User: The target is the peptidase M12A domain of zinc metalloproteinase nas-27 from Caenorhabditis elegans.

Target sequence: AVIRQKHKKWKLPMPYSFDRNFPSRSRQRVLEAMQFWSEKTCVTFHENRYVYPHVSIFEGNGCWSFVGKQPSLREQSLSLERSCTDHTFVVAHEIAHTLGFYHEHARGDRDQFISIDYSNVNPNLTFAFAKESEKQLDHQEAAYEYGSVMHYSVDQFAVNTNRPVIYARDQKFAQAMGNRMRATFQDVSRMNVLYNCH

Starting minibinder: GLKLVKEEPLPDDKILSIFEVRDGKKVLVRIIVLSTREGKTFYVFPNGFKGTLKLQYKAWDKKTKKFYTEDAEIVFH

Reply: All structures and binding effects here are predicted by computation, not measured in a laboratory.

User: What happens with Phe42 to Ile and Val44 to Ala, in the binder's fourth strand?

Reply: Predicted binding is greatly reduced, so the starting design remains the parent sequence. Residue 42 still rests against target Phe66 and Leu73, and residue 44 against target Trp64. The smaller side chains may cover this hydrophobic surface less well, though their effects cannot be separated.

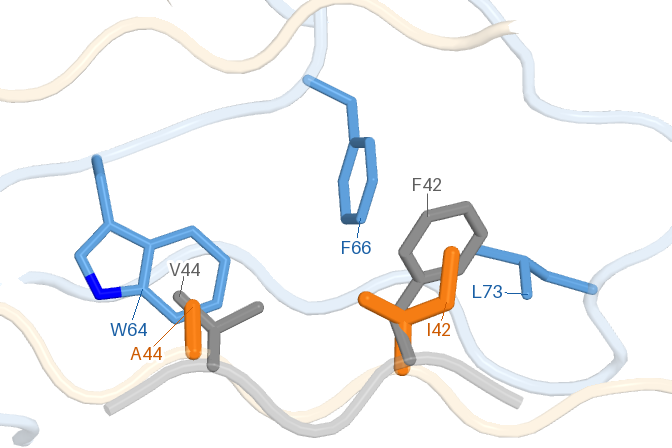
Phe42 to Ile and Val44 to Ala beside target Trp64, Phe66 and Leu73, with old side chains gray, new ones orange and target residues blue. The close-ups each come from a single predicted structure, whose polar contacts are dashed; the text follows the consensus of the predictions, so the two can differ.

User: How about Pro46 to Met in strand four and Leu53 to Ile in strand five?

Reply: The pair is predicted to be very damaging and is discarded. Met46 keeps proline's backbone hydrogen bond to target Asn61 and adds contact with Gly62, while residue 53 only grazes target Phe127 either way. Binder Lys40 rearranges around target Ser72, but these contacts do not clearly explain the loss.

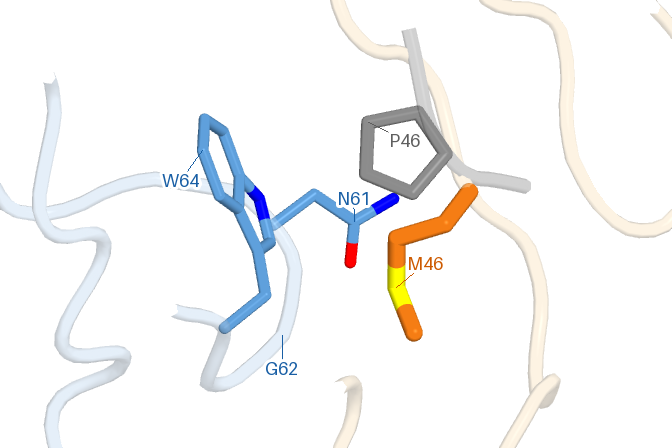
Pro46 to Met beside target Asn61, Gly62 and Trp64.

User: And Phe49 to Val, in a binder loop?

Reply: Predicted binding is essentially unchanged, and the parent sequence stays. Valine loses the ring's contact with target Phe127, but binder Val21 now meets that residue, perhaps compensating.

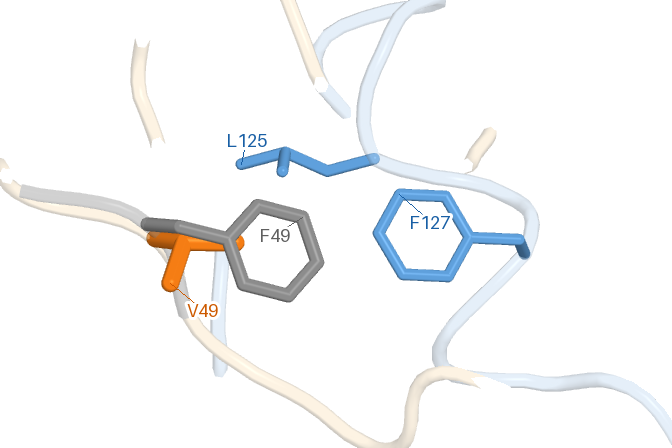
Phe49 to Val near target Leu125 and Phe127.

User: What about Gly24 to Asn in a loop, with Thr52 to Ser in strand five?

Reply: The modelled interaction gets slightly stronger, and both mutations enter the parent sequence. Residue 24 has no lasting target contact in either form. Thr52 skims target His103, Phe127, Ala128 and Glu132, whereas serine skims only Phe127 and Ala128. The small gain has no obvious source in the contacts.

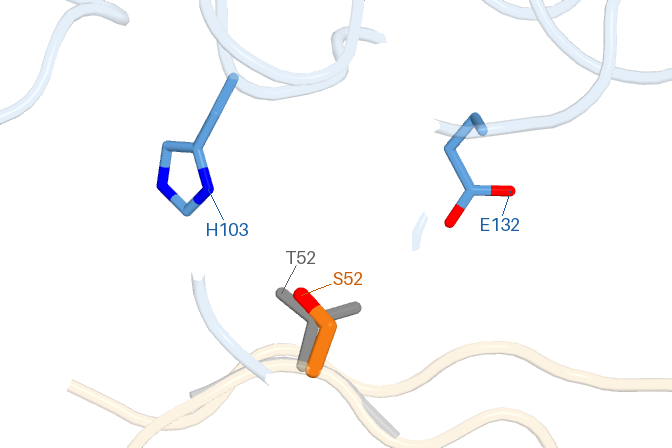
Thr52 to Ser near target His103 and Glu132.

User: What do Glu70 to Thr, Asp71 to Ser and Glu73 to Met do in strand six?

Reply: They are predicted to be tolerated, without benefit, and are not kept. Residue 70 loses a faint contact with target Pro71, and residue 71 gives up its salt bridge to target Lys8 and hydrogen bond to Gln136. Met73 preserves backbone pairing with target Val67 and packing against Tyr102 while removing a negative charge near Glu132. Lost attraction and relieved repulsion may cancel.

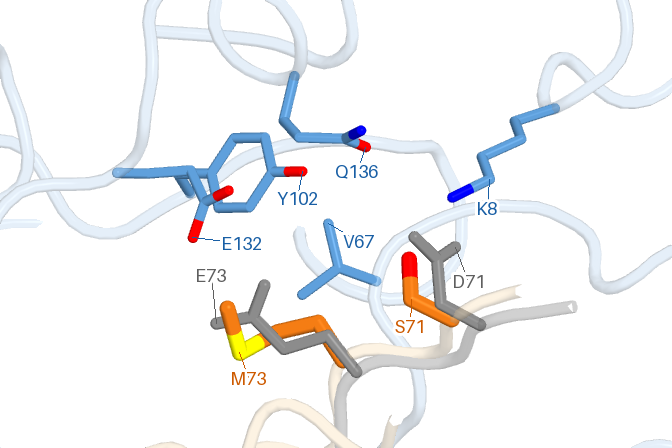
Glu73 to Met and Asp71 to Ser among target Lys8, Val67, Tyr102, Glu132 and Gln136.

User: How does Val21 to Leu in strand two fare with Val44 to Ile in strand four?

Reply: Predicted binding is reduced, so both valines stay. Leu21 turns a glancing contact with target Phe127 into packing, and Ile44 reaches target Phe66 as well as Trp64, but binder Lys50 leaves target Phe157. The extra bulk may disturb the fit despite adding contacts.

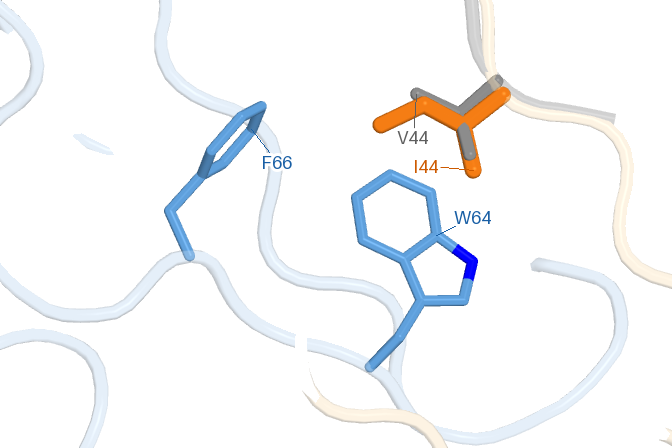
Val44 to Ile beside target Trp64 and Phe66.

User: What about Asp71 to Lys, Glu73 to Tyr and Phe76 to Tyr, all in strand six?

Reply: This trial is predicted to be severely damaging and is dropped. The binder cannot be placed reliably, so its new contacts are unknown. Lysine could repel target Lys8, formerly Asp71's partner, and the tyrosines might fit poorly where Glu73 meets target Val67 and Tyr102 and Phe76 meets target Trp64.

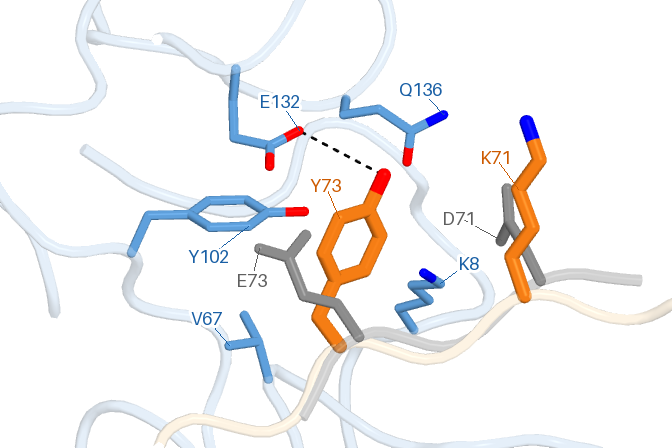
Glu73 to Tyr and Asp71 to Lys with target Lys8, Val67, Tyr102, Glu132 and Gln136.

User: And Asp71 to Glu with Val75 to Leu, in the same strand?

Reply: The modelled interaction gets much weaker, and neither is kept. Glu71 trades the salt bridge with target Lys8 for a backbone hydrogen bond, loses Gln136 and approaches the like-charged Glu132. Leu75 retains backbone pairing with target Ser65 but touches Val67 and His103 in addition to His97. Repulsion, crowding or both could be responsible.

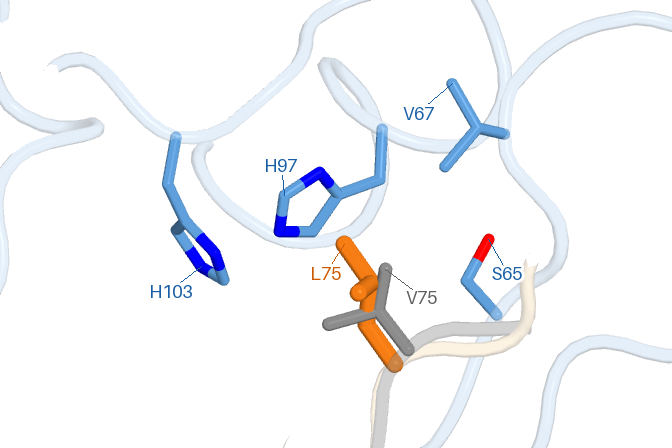
Val75 to Leu among target Ser65, Val67, His97 and His103.

User: What follows from Asp23 to Lys in strand two and Ile74 to Tyr in strand six?

Reply: Predicted binding is sharply reduced, leaving the parent sequence in place. No dependable binding arrangement emerges. In the parent sequence, Asp23 hydrogen-bonds to target Asn124, and Ile74 lies against target Trp64 and Phe66. Tyrosine may be too large or polar for that patch, although the lysine could also contribute.

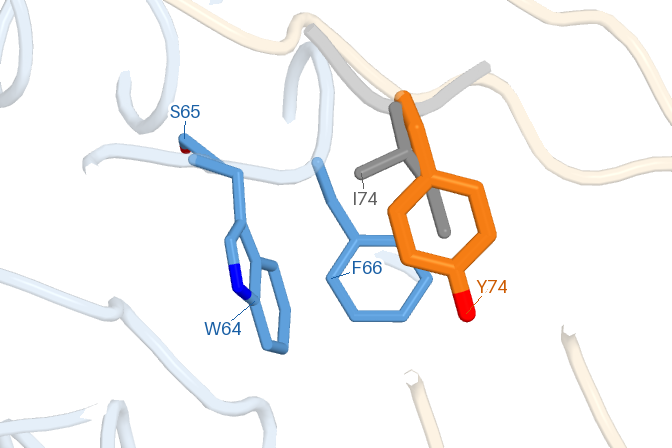
Ile74 to Tyr with target Trp64, Ser65 and Phe66.

User: How about Asp23 to Asn, with the loop mutation Lys50 to Pro?

Reply: Together they are predicted to be highly damaging and are rejected. Asn23 keeps the hydrogen bond to target Asn124 and adds one to Asn122, and Pro50 retains contact with target Phe157, so local contacts explain little. Proline may strain the loop, and binder Asp71 also loses its salt bridge to target Lys8.

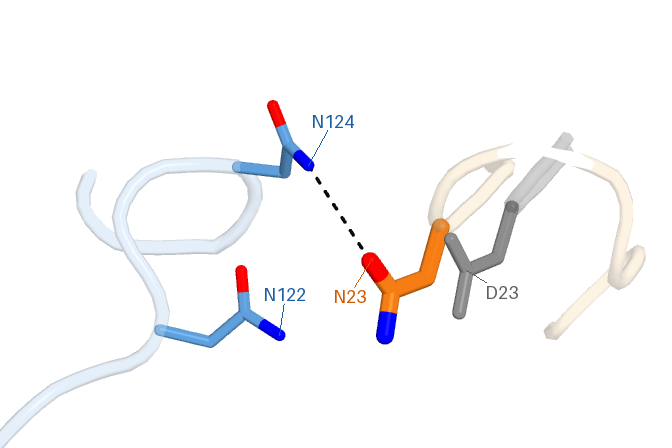
Asp23 to Asn beside target Asn122 and Asn124.

User: What does His77 to Ile do at the binder's C-terminus?

Reply: It is predicted to be advantageous and joins the parent sequence. His77 hydrogen-bonds to target His93, Glu94 and His103, in the zinc-binding motif. Isoleucine gives up those bonds, keeps the backbone pairing with target Cys63, and nestles against Cys63, Cys84, His93 and Glu94. Nonpolar packing appears able to replace the polar contacts in this setting.

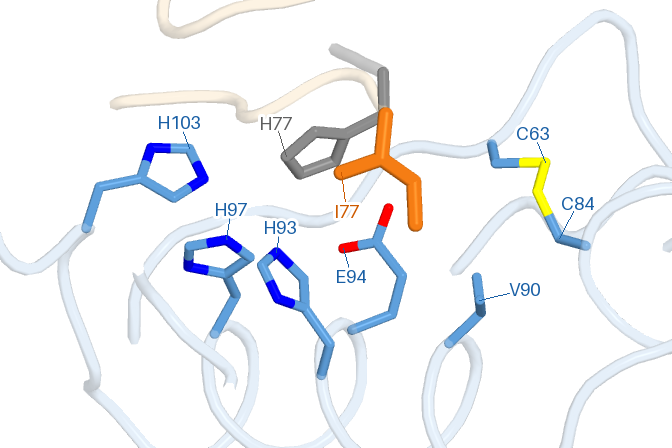
His77 to Ile among target Cys63, Cys84, His93, Glu94 and His103.

User: And Gly1 to Met at the N-terminus, with Lys40 to Ala in strand four?

Reply: Predicted binding is improved, and both carry forward. Residue 1 only brushes target Phe127 before and after. Ala40 sheds lysine's packing against target Ser72 and Leu73 but pairs with the Ser72 backbone. Binder Tyr57 now covers both residues, and binder Tyr68 hydrogen-bonds to Ser72. Alanine may make room for these tyrosines, though the trial does not isolate it.

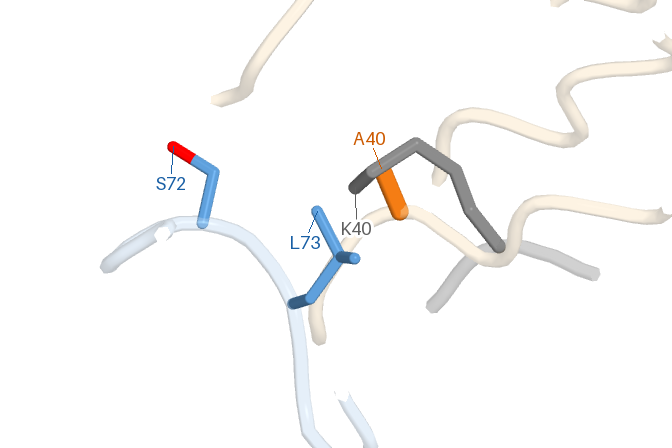
Lys40 to Ala beside target Ser72 and Leu73.

User: What about Lys6 to Glu in strand one, with Ile77 to His?

Reply: The modelled interaction stays about as strong, so the parent sequence stands. Neither residue at position 6 engages the target. His77 regains hydrogen bonds to target His93, Glu94 and His103, while binder Asp23 loses its bond to target Asn124. Isoleucine's earlier advantage may depend on the surrounding sequence.

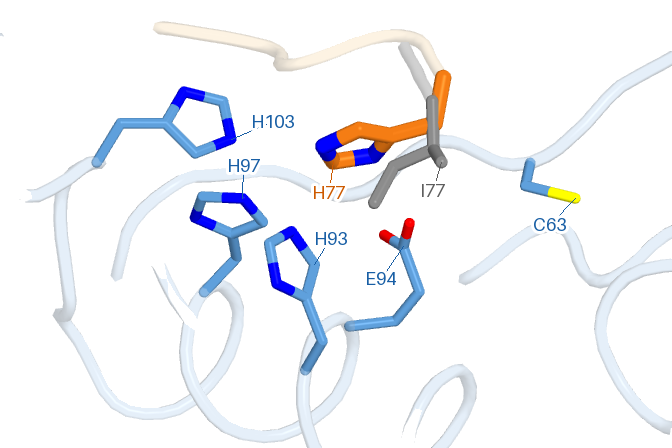
Ile77 to His among target Cys63, His93, Glu94, His97 and His103.

User: How do Phe42 to Tyr, Ile74 to Asp and Val75 to Phe fare, across strands four and six?

Reply: Predicted binding is drastically reduced, and all are discarded. The binder's placement becomes uncertain, so only the old contacts offer clues. Phe42 and Ile74 share target Phe66, where added polarity, especially a charge, is probably costly. Phenylalanine may also overfill Val75's place beside target His97.

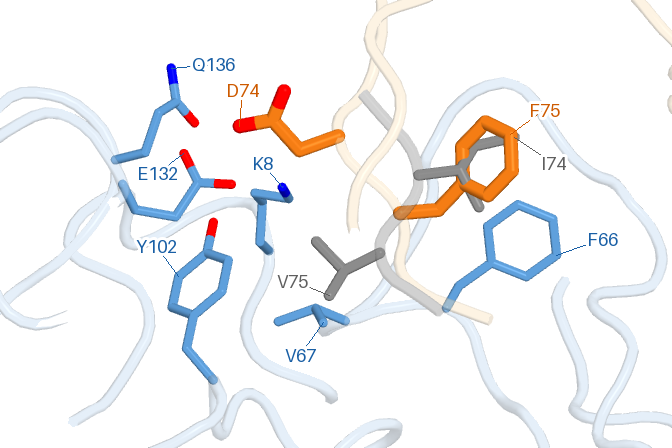
Ile74 to Asp and Val75 to Phe, with the old binder superimposed on the new pose, near target Lys8, Phe66, Val67 and Tyr102.

User: What happens with Phe49 to Tyr, Val75 to Ser and Ile77 to His?

Reply: The modelled interaction gets stronger, making this the parent sequence. Tyr49 extends from target Phe127 to Leu125 and Phe157. Ser75 keeps backbone pairing with target Ser65 and adds hydrogen bonds to His97 and His103, suggesting that a small hydroxyl suits this polar site. His77 stays paired with target Cys63 but lies against Cys63 and Arg180 instead of His93 and Glu94. No single mutation can take the credit.

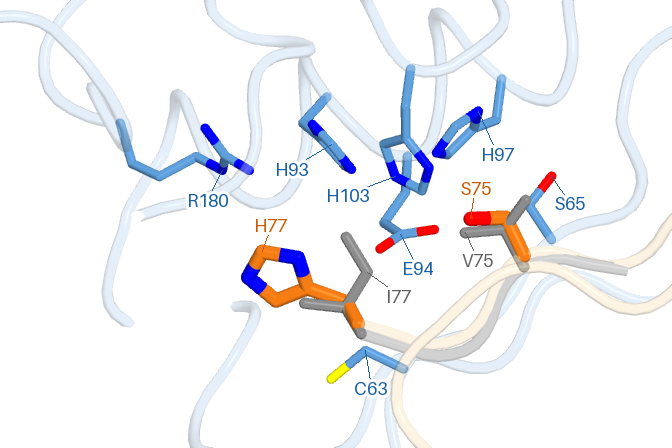
Val75 to Ser and Ile77 to His among target Cys63, Ser65, His97, His103 and Arg180.

User: And Lys54 to Tyr, in strand five?

Reply: The mutation is predicted to be tolerated, with no clear gain, and is not adopted. Tyrosine exchanges a salt bridge with target Glu132 for packing against Gln136. Binder Asp71 regains its salt bridge to target Lys8, one of several shifts that may offset the loss.

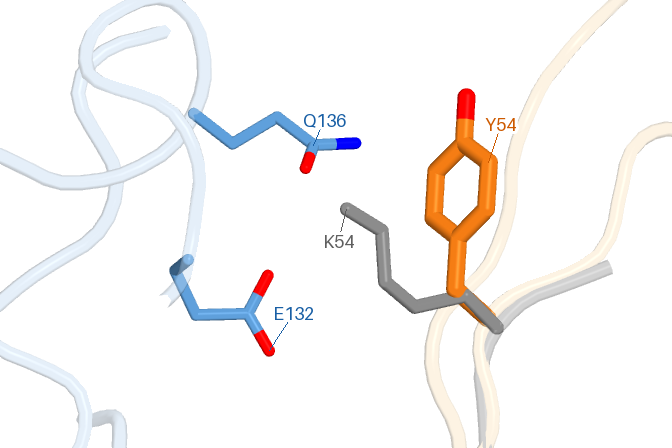
Lys54 to Tyr beside target Glu132 and Gln136.

User: Which design is best overall, and what does this target want?

Reply: The best design carries Gly1 to Met, Gly24 to Asn, Lys40 to Ala, Phe49 to Tyr, Thr52 to Ser and Val75 to Ser. Its predicted binding is greatly improved over the start, with a confidently modelled interface.

Final sequence: MLKLVKEEPLPDDKILSIFEVRDNKKVLVRIIVLSTREGATFYVFPNGYKGSLKLQYKAWDKKTKKFYTEDAEISFH

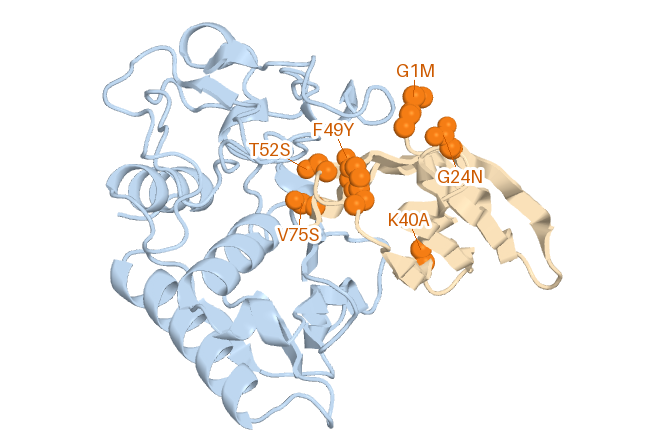
The final complex, with the target pale blue, the binder pale orange and side chains that differ from the start as orange spheres.

The predictions favor a binder whose backbone at positions 73, 75 and 77 pairs with target Val67, Ser65 and Cys63. Alongside it, hydrophobic binder residues Phe42, Val44, Ala72, Ile74 and Phe76 cover target Trp64 and Phe66. Position 77 accepts histidine or isoleucine.

Judging from combined mutations, the predictions also favor a small polar residue at 75 beside the target histidines, alanine at 40 beside target Ser72, and tyrosine at 49 against target Leu125, Phe127 and Phe157. The salt bridges from binder positions 54 and 71 appear replaceable.

They disfavor combinations that shrink 42 and 44, enlarge 21 and 44, put tyrosine or aspartate at 74, enlarge 75, replace Asp23 or Pro46, or place lysine or glutamate at 71, although none of these mutations is tested alone.